Engineer: The target is the bacterial RelE/StbE replicon stabilization toxin.

Target sequence: MSKDNTHKITWTNKAQKDLRKIPINNVKQILIKIDELEHPRNKWSKKIEKLAKHQYDYRMRVGNYRVMFDLNKTAKIVHIEKIGKRDGNTY

Starting minibinder: MSEEDVRELLDFLRRWFSQPGNIPKDVRERFGEELRREVLAANREEMEDLKVKYMIRLGMELIRRMRAQ

Predicted complex (target, then binder):
């Protein structure tokens, strides 16, 4: 039975450059979670938070990293805007 | 850019995916061919963007194949 709400993943230049600075094991974890966004659900996991009054629609937590993205359900696009570390203070 | 630059990028990606891997041969050959073409046409400033481009493309392809098993 066909069930298709598959979304295309697109990337800003900022998000791509952010990945260059992230250790490989964390990049792998981030890509795995981004792959899951290709199939949006009615109820997001607790790691995904809708942002109010913000330039980005959602924030997804992956370990110590946060992925900011927008969702366009009509166009079926998940647009990855930036990837940052949660607090930048670890030491 | 040059053949040396192609080799350097391939080495970077190999380290990136150094775990004992089942990168399918068709994926390795196809991405290698595309990467070679783009590196030879690129200038120095474009090389860093190519690194990230191929990190994402190869990584997502491998994840999709693992998911489809």
């Amino acid at each position: 039975m066909s069930k298709d709400n598959t979304h295309k993943i697109t990337w800003t230049n900022k998000a791509q450059k952010d990945l260059r600075k992230i250790p490989i094991n964390n990049v792998k974890q981030i890509l795995i979670k981004i792959d899951e966004l290709e199939h949006p659900r009615n109820k997001w996991s607790k790691k995904i938070e809708k942002l109010a009054k913000h330039q980005y629609d959602y924030r997804m937590r992956v370990g110590n990293y946060r992925v900011m993205f927008d969702l366009n359900k009509t166009a079926k696009i998940v647009h990855i805007e930036k990837i940052g570390k949660r607090d930048g203070n670890t030491y | 850019m040059s053949e040396e630059d192609v080799r350097e990028l391939l080495d970077f990606l190999r380290r990136w995916f150094s775990q004992p891997g089942n990168i399918p041969k068709d994926v390795r050959e196809r991405f290698g061919e595309e990467l070679r073409r783009e590196v030879l046409a690129a200038n120095r400033e474009e090389m860093e963007d190519l690194k990230v481009k191929y990190m994402i493309r190869l990584g997502m392809e491998l994840i999709r194949r693992m998911r489809a098993q």

Analyst: Every structure and every change in binding described here is predicted, not measured.

Engineer: Tell me if R15V/R67K in the binder compromises binding.

Analyst: Yes, predicted binding is weaker, so the starting design remains the parent, the best design so far. Binder R67, on helix 3, forms salt bridges with target D35 and E38, whereas lysine keeps only D35. On helix 1, R15 has no stable contact, and valine just grazes target I24 and K28. The lost bridge may be the cost, though the edits aren't separated.

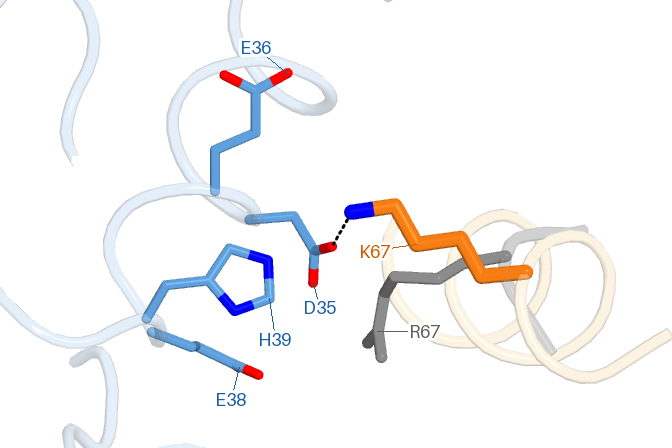
Binder edit R67K, with the old side chain gray, the new one orange, and target D35, E36, E38 and H39 blue. The close-ups each come from a single predicted structure, whose polar contacts are dashed; the discussion ignores those that don't recur across predictions.

Engineer: My colleague thinks M55V/M60V binds more poorly than the parent. Is that true?

Analyst: The prediction agrees with your colleague. On binder helix 3, M60 rests against target L31 and D35, while M55 brushes target L19, V27 and L31. The variant can't be placed reliably, so I can only suggest that valine is too short or suits the helix less well.

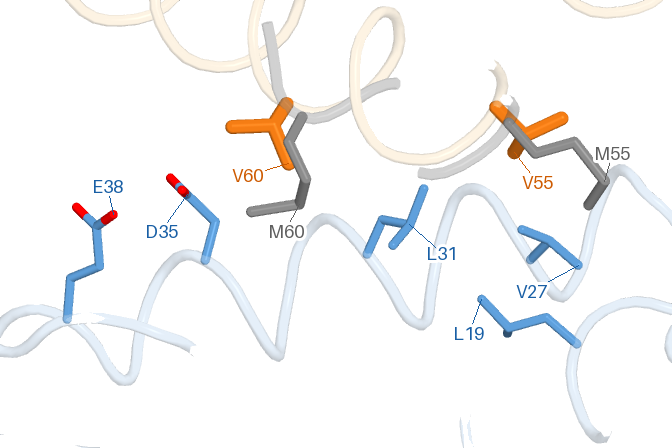
Binder edits M55V/M60V beside target L19, V27, L31 and D35.

Engineer: What would you expect from W16I/V52T?

Analyst: Expect weaker binding. W16, on binder helix 1, lies against target I24 and V27, and the smaller isoleucine retains only I24. Threonine preserves binder V52's contacts with target Q16 and R20, so the visible loss is the ring's hydrophobic coverage, although either edit could contribute.

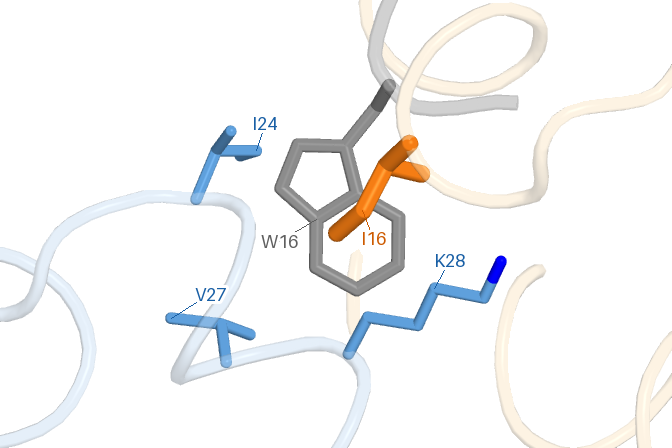
Binder edit W16I near target I24, V27 and K28, with the old binder overlaid on the new pose.

Engineer: Does R64A/R67K compromise binding?

Analyst: Yes, in the prediction it does. Alanine removes binder R64's salt bridge to target E38, and K67 again pairs only with target D35. That leaves E38 without either positive partner, a plausible reason for the decline.

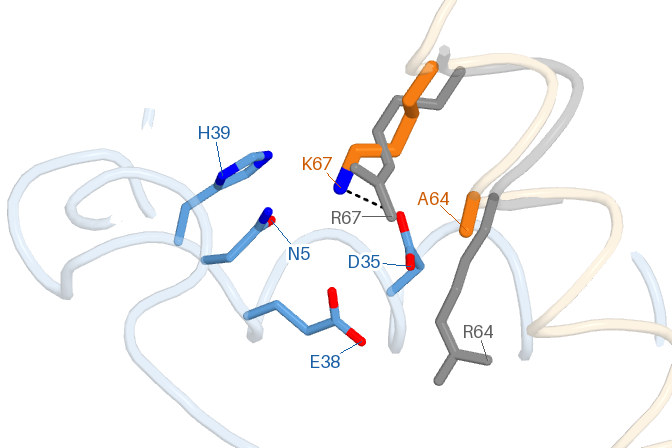
Binder edits R64A/R67K near target D35, E38 and H39.

Engineer: Is my colleague right that V52A/R67F binds less well than the parent?

Analyst: Yes, modelled binding drops. Alanine shortens the side chain that meets target Q16 and R20, and phenylalanine offers no charge to target D35 and E38. That is chemical inference, since the variant's placement is uncertain.

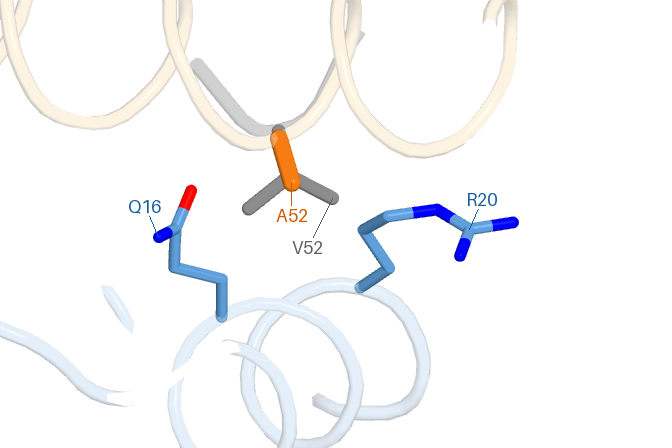
Binder edit V52A beside target Q16 and R20.

Engineer: What should I expect with I56S/I63Y?

Analyst: Expect much weaker binding. On binder helix 3, I56 sits against target W11 and L19, and I63 against target L31, I32 and D35. No dependable arrangement emerges for the variant. Small, polar serine may cover this largely hydrophobic surface poorly, and tyrosine may crowd it.

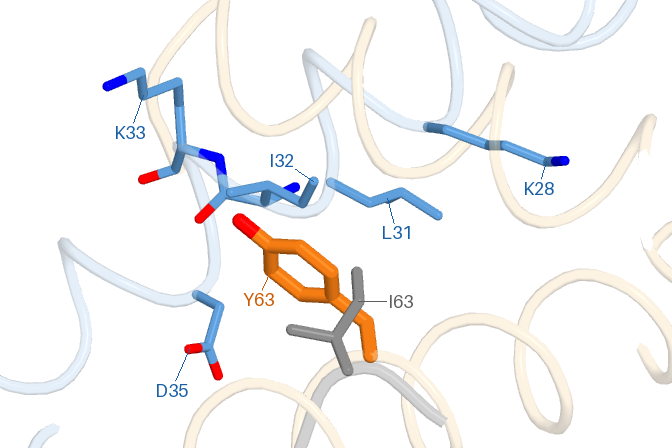
Binder edit I63Y near target L31, I32 and D35, with the variant overlaid on the parent's pose.

Engineer: Tell me whether F17L/M60L hurts binding.

Analyst: It does, as computed. Binder F17, on helix 1, has no lasting target contact, while M60 meets target L31 and D35. Branched leucine might fit there less well than flexible methionine, or F17 might support the binder's fold. Without a trustworthy pose, the contacts can't settle it.

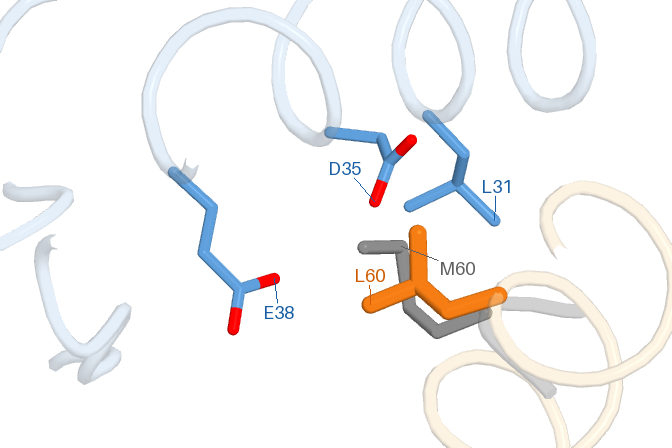
Binder edit M60L beside target L31, D35 and E38.

Engineer: My colleague suspects P20F/D49N binds more poorly than the parent. Your opinion?

Analyst: No, it is predicted to bind far more strongly, and it becomes the parent. Neither original residue holds a steady contact. Now F20 on binder helix 1 leans on target K28, and N49 on helix 3 hydrogen-bonds to target R20. Binder Q19 also gains packing with target I24 and a backbone hydrogen bond to K28, while binder V52 reaches target L19. The ring may seat helix 1 along the lysine's hydrocarbon stretch, though this variant can't divide the credit.

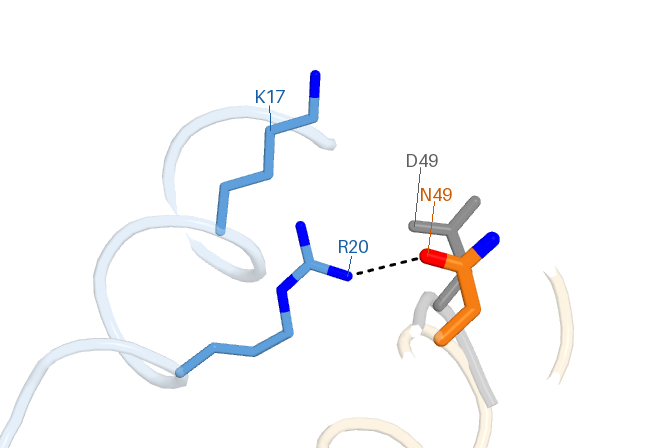
Binder edit D49N near target K17 and R20.

Engineer: What would you expect if F12V/F20Q were applied to this parent?

Analyst: Expect a large loss of binding. F12, on binder helix 1, packs against target I24, which valine hardly reaches, and glutamine gives up the contact with target K28. Binder W16 loses target L31, and binder Q19 loses target I24 and K28. A new salt bridge from binder E45 to target R20 apparently can't offset a loosened helix 1.

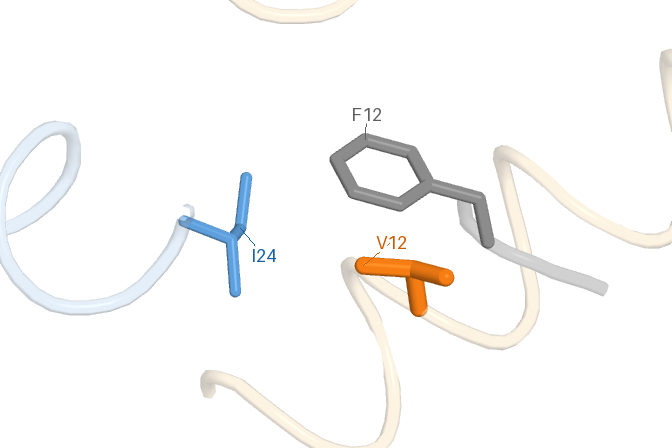
Binder edit F12V beside target I24, with the old binder overlaid on the new pose.

Engineer: Tell me if I56V/R67K compromises binding.

Analyst: Yes, severely, by the prediction. Valine keeps target W11 but trades target L19 for Q16, and lysine drops the bridge to target E38. Binder R64 gains a bridge to target D35, yet binder F12, W16 and V52 lose their packing with target I24, K28 and L19, respectively. These conservative edits together seem to disturb much of the interface.

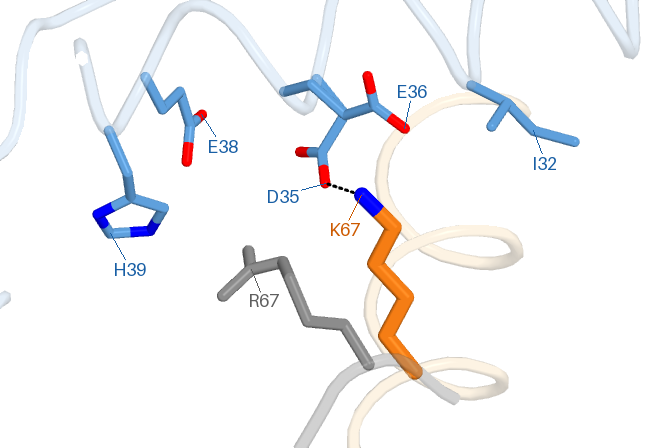
Binder edit R67K near target I32, D35, E38 and H39.

Engineer: Does M55P/G59L bind more poorly than the parent, as my colleague believes?

Analyst: Yes, computed binding is far weaker. In the parent, binder M55 lies on target L19 and V27, and binder G59 skims target L31. The variant has no reliable placement. Proline probably distorts helix 3, and leucine may not fit where glycine allows a close approach.

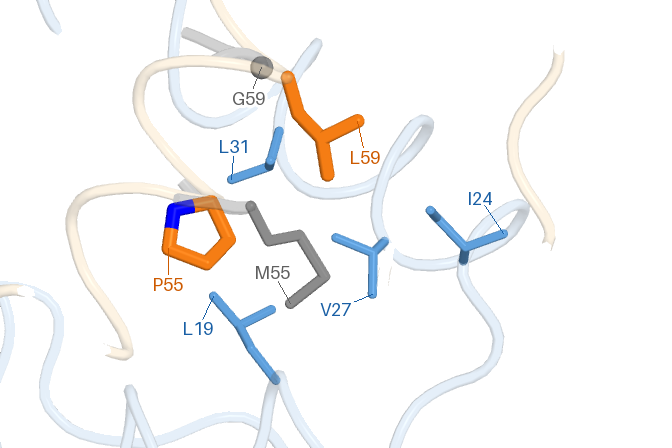
Binder edits M55P/G59L near target L19, I24, V27 and L31.

Engineer: What do you expect of F12L/R67Q?

Analyst: Expect binding to fall sharply. Leucine loses the ring's hold on target I24. Neutral glutamine can't form salt bridges with target D35 and E38, and only brushes I32 and D35. Binder W16, Q19 and V52 lose some packing too, suggesting that the effect spreads.

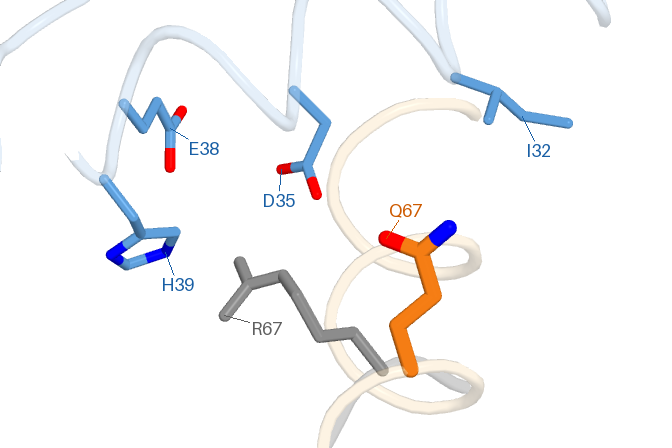
Binder edit R67Q beside target I32, D35, E38 and H39.

Engineer: Would Q19L/N49D compromise binding?

Analyst: No, it strengthens predicted binding, and this variant becomes the parent. Binder L19 keeps the backbone hydrogen bond to target K28 and extends its packing from target I24 to N25 and K28. Restored binder D49 replaces the hydrogen bond to target R20 with a salt bridge. Broader nonpolar contact and charge pairing could both help.

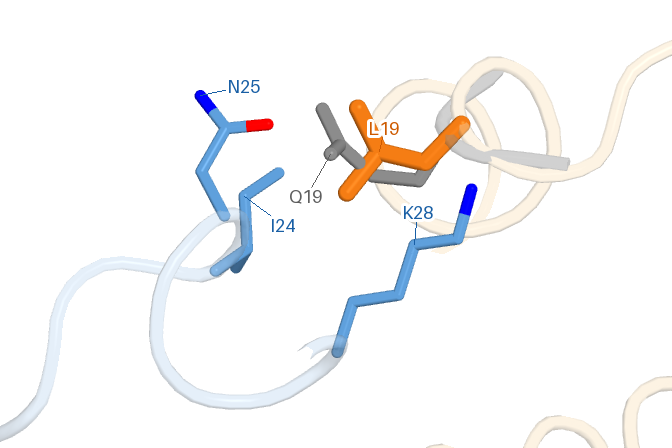
Binder edit Q19L beside target I24, N25 and K28.

Engineer: My colleague expects F12Y/R67V to bind more poorly than this parent. Do you agree?

Analyst: Yes, the modelled loss is large. Tyrosine, though aromatic, doesn't maintain the contact with target I24, perhaps because of its added hydroxyl. Binder R67 bridges target D35 and E38 and here also hydrogen-bonds to target H39, while short, uncharged valine scarcely reaches D35.

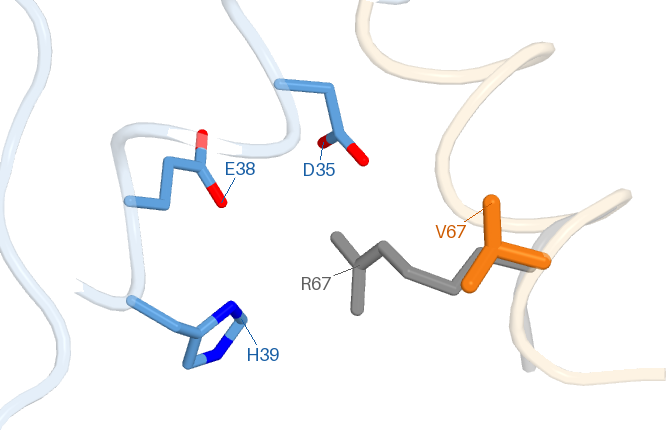
Binder edit R67V near target D35, E38 and H39.

Engineer: What would I56V/M60G do?

Analyst: Expect weaker binding. Valine holds target W11 but again loses target L19, and glycine has no side chain to lay against target L31 and D35. Both edits remove hydrophobic bulk, and glycine may also loosen helix 3.

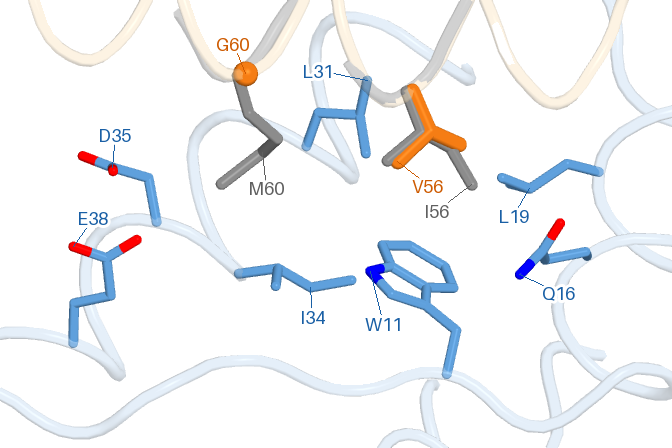
Binder edits I56V/M60G near target W11, L19, L31 and D35.

Engineer: Tell me if V52T/M55W weakens binding.

Analyst: Yes, predicted binding is much weaker. Threonine adds a hydrogen bond to target R20, tryptophan spreads beyond target L19 and V27 to R20 and I24, and binder I56 gains target Q16. However, binder F12 loses target I24, and binder R67 loses its bridge to target E38. Extra bulk in the middle may shift the binder away from those partners.

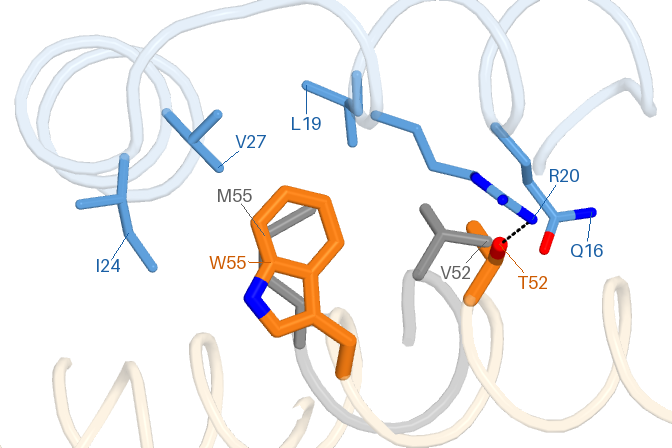
Binder edits V52T/M55W near target Q16, L19, R20, I24 and V27.

Engineer: Which design is best overall?

Analyst: The parent produced by P20F/D49N and then Q19L/N49D. Position 49 returns to aspartate, so Q19L/P20F alone separates it from the start. It is predicted to bind far better than the starting design, with a confidently modelled interface.

Final sequence: MSEEDVRELLDFLRRWFSLFGNIPKDVRERFGEELRREVLAANREEMEDLKVKYMIRLGMELIRRMRAQ

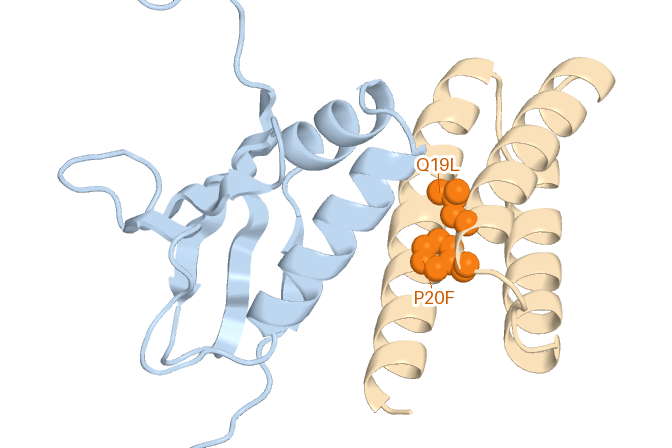
The whole final complex, with the target pale blue, the binder pale orange and the side chains changed by Q19L/P20F as orange spheres.

Engineer: What does this target want from a binder?

Analyst: On binder helix 1, the predictions favor large nonpolar side chains, F12, W16, L19 and F20, over the target patch around I24, V27 and K28. On helix 3, they favor hydrophobic V52, M55, I56, M60 and I63 along the target surface that includes W11, L19, L31 and I32. Complementary charges flank that strip, with binder E48 and D49 at target R20, and binder R64 and R67 at the target's acidic D35 and E38. At position 67, only arginine reaches both acids among the residues tried.

The predictions disfavor shrinking the hydrophobic side chains, replacing F12 or the interface arginines, putting proline into helix 3, or adding bulk at binder positions 55, 59 or 63. Because the edits come in pairs, each single-position preference remains an inference.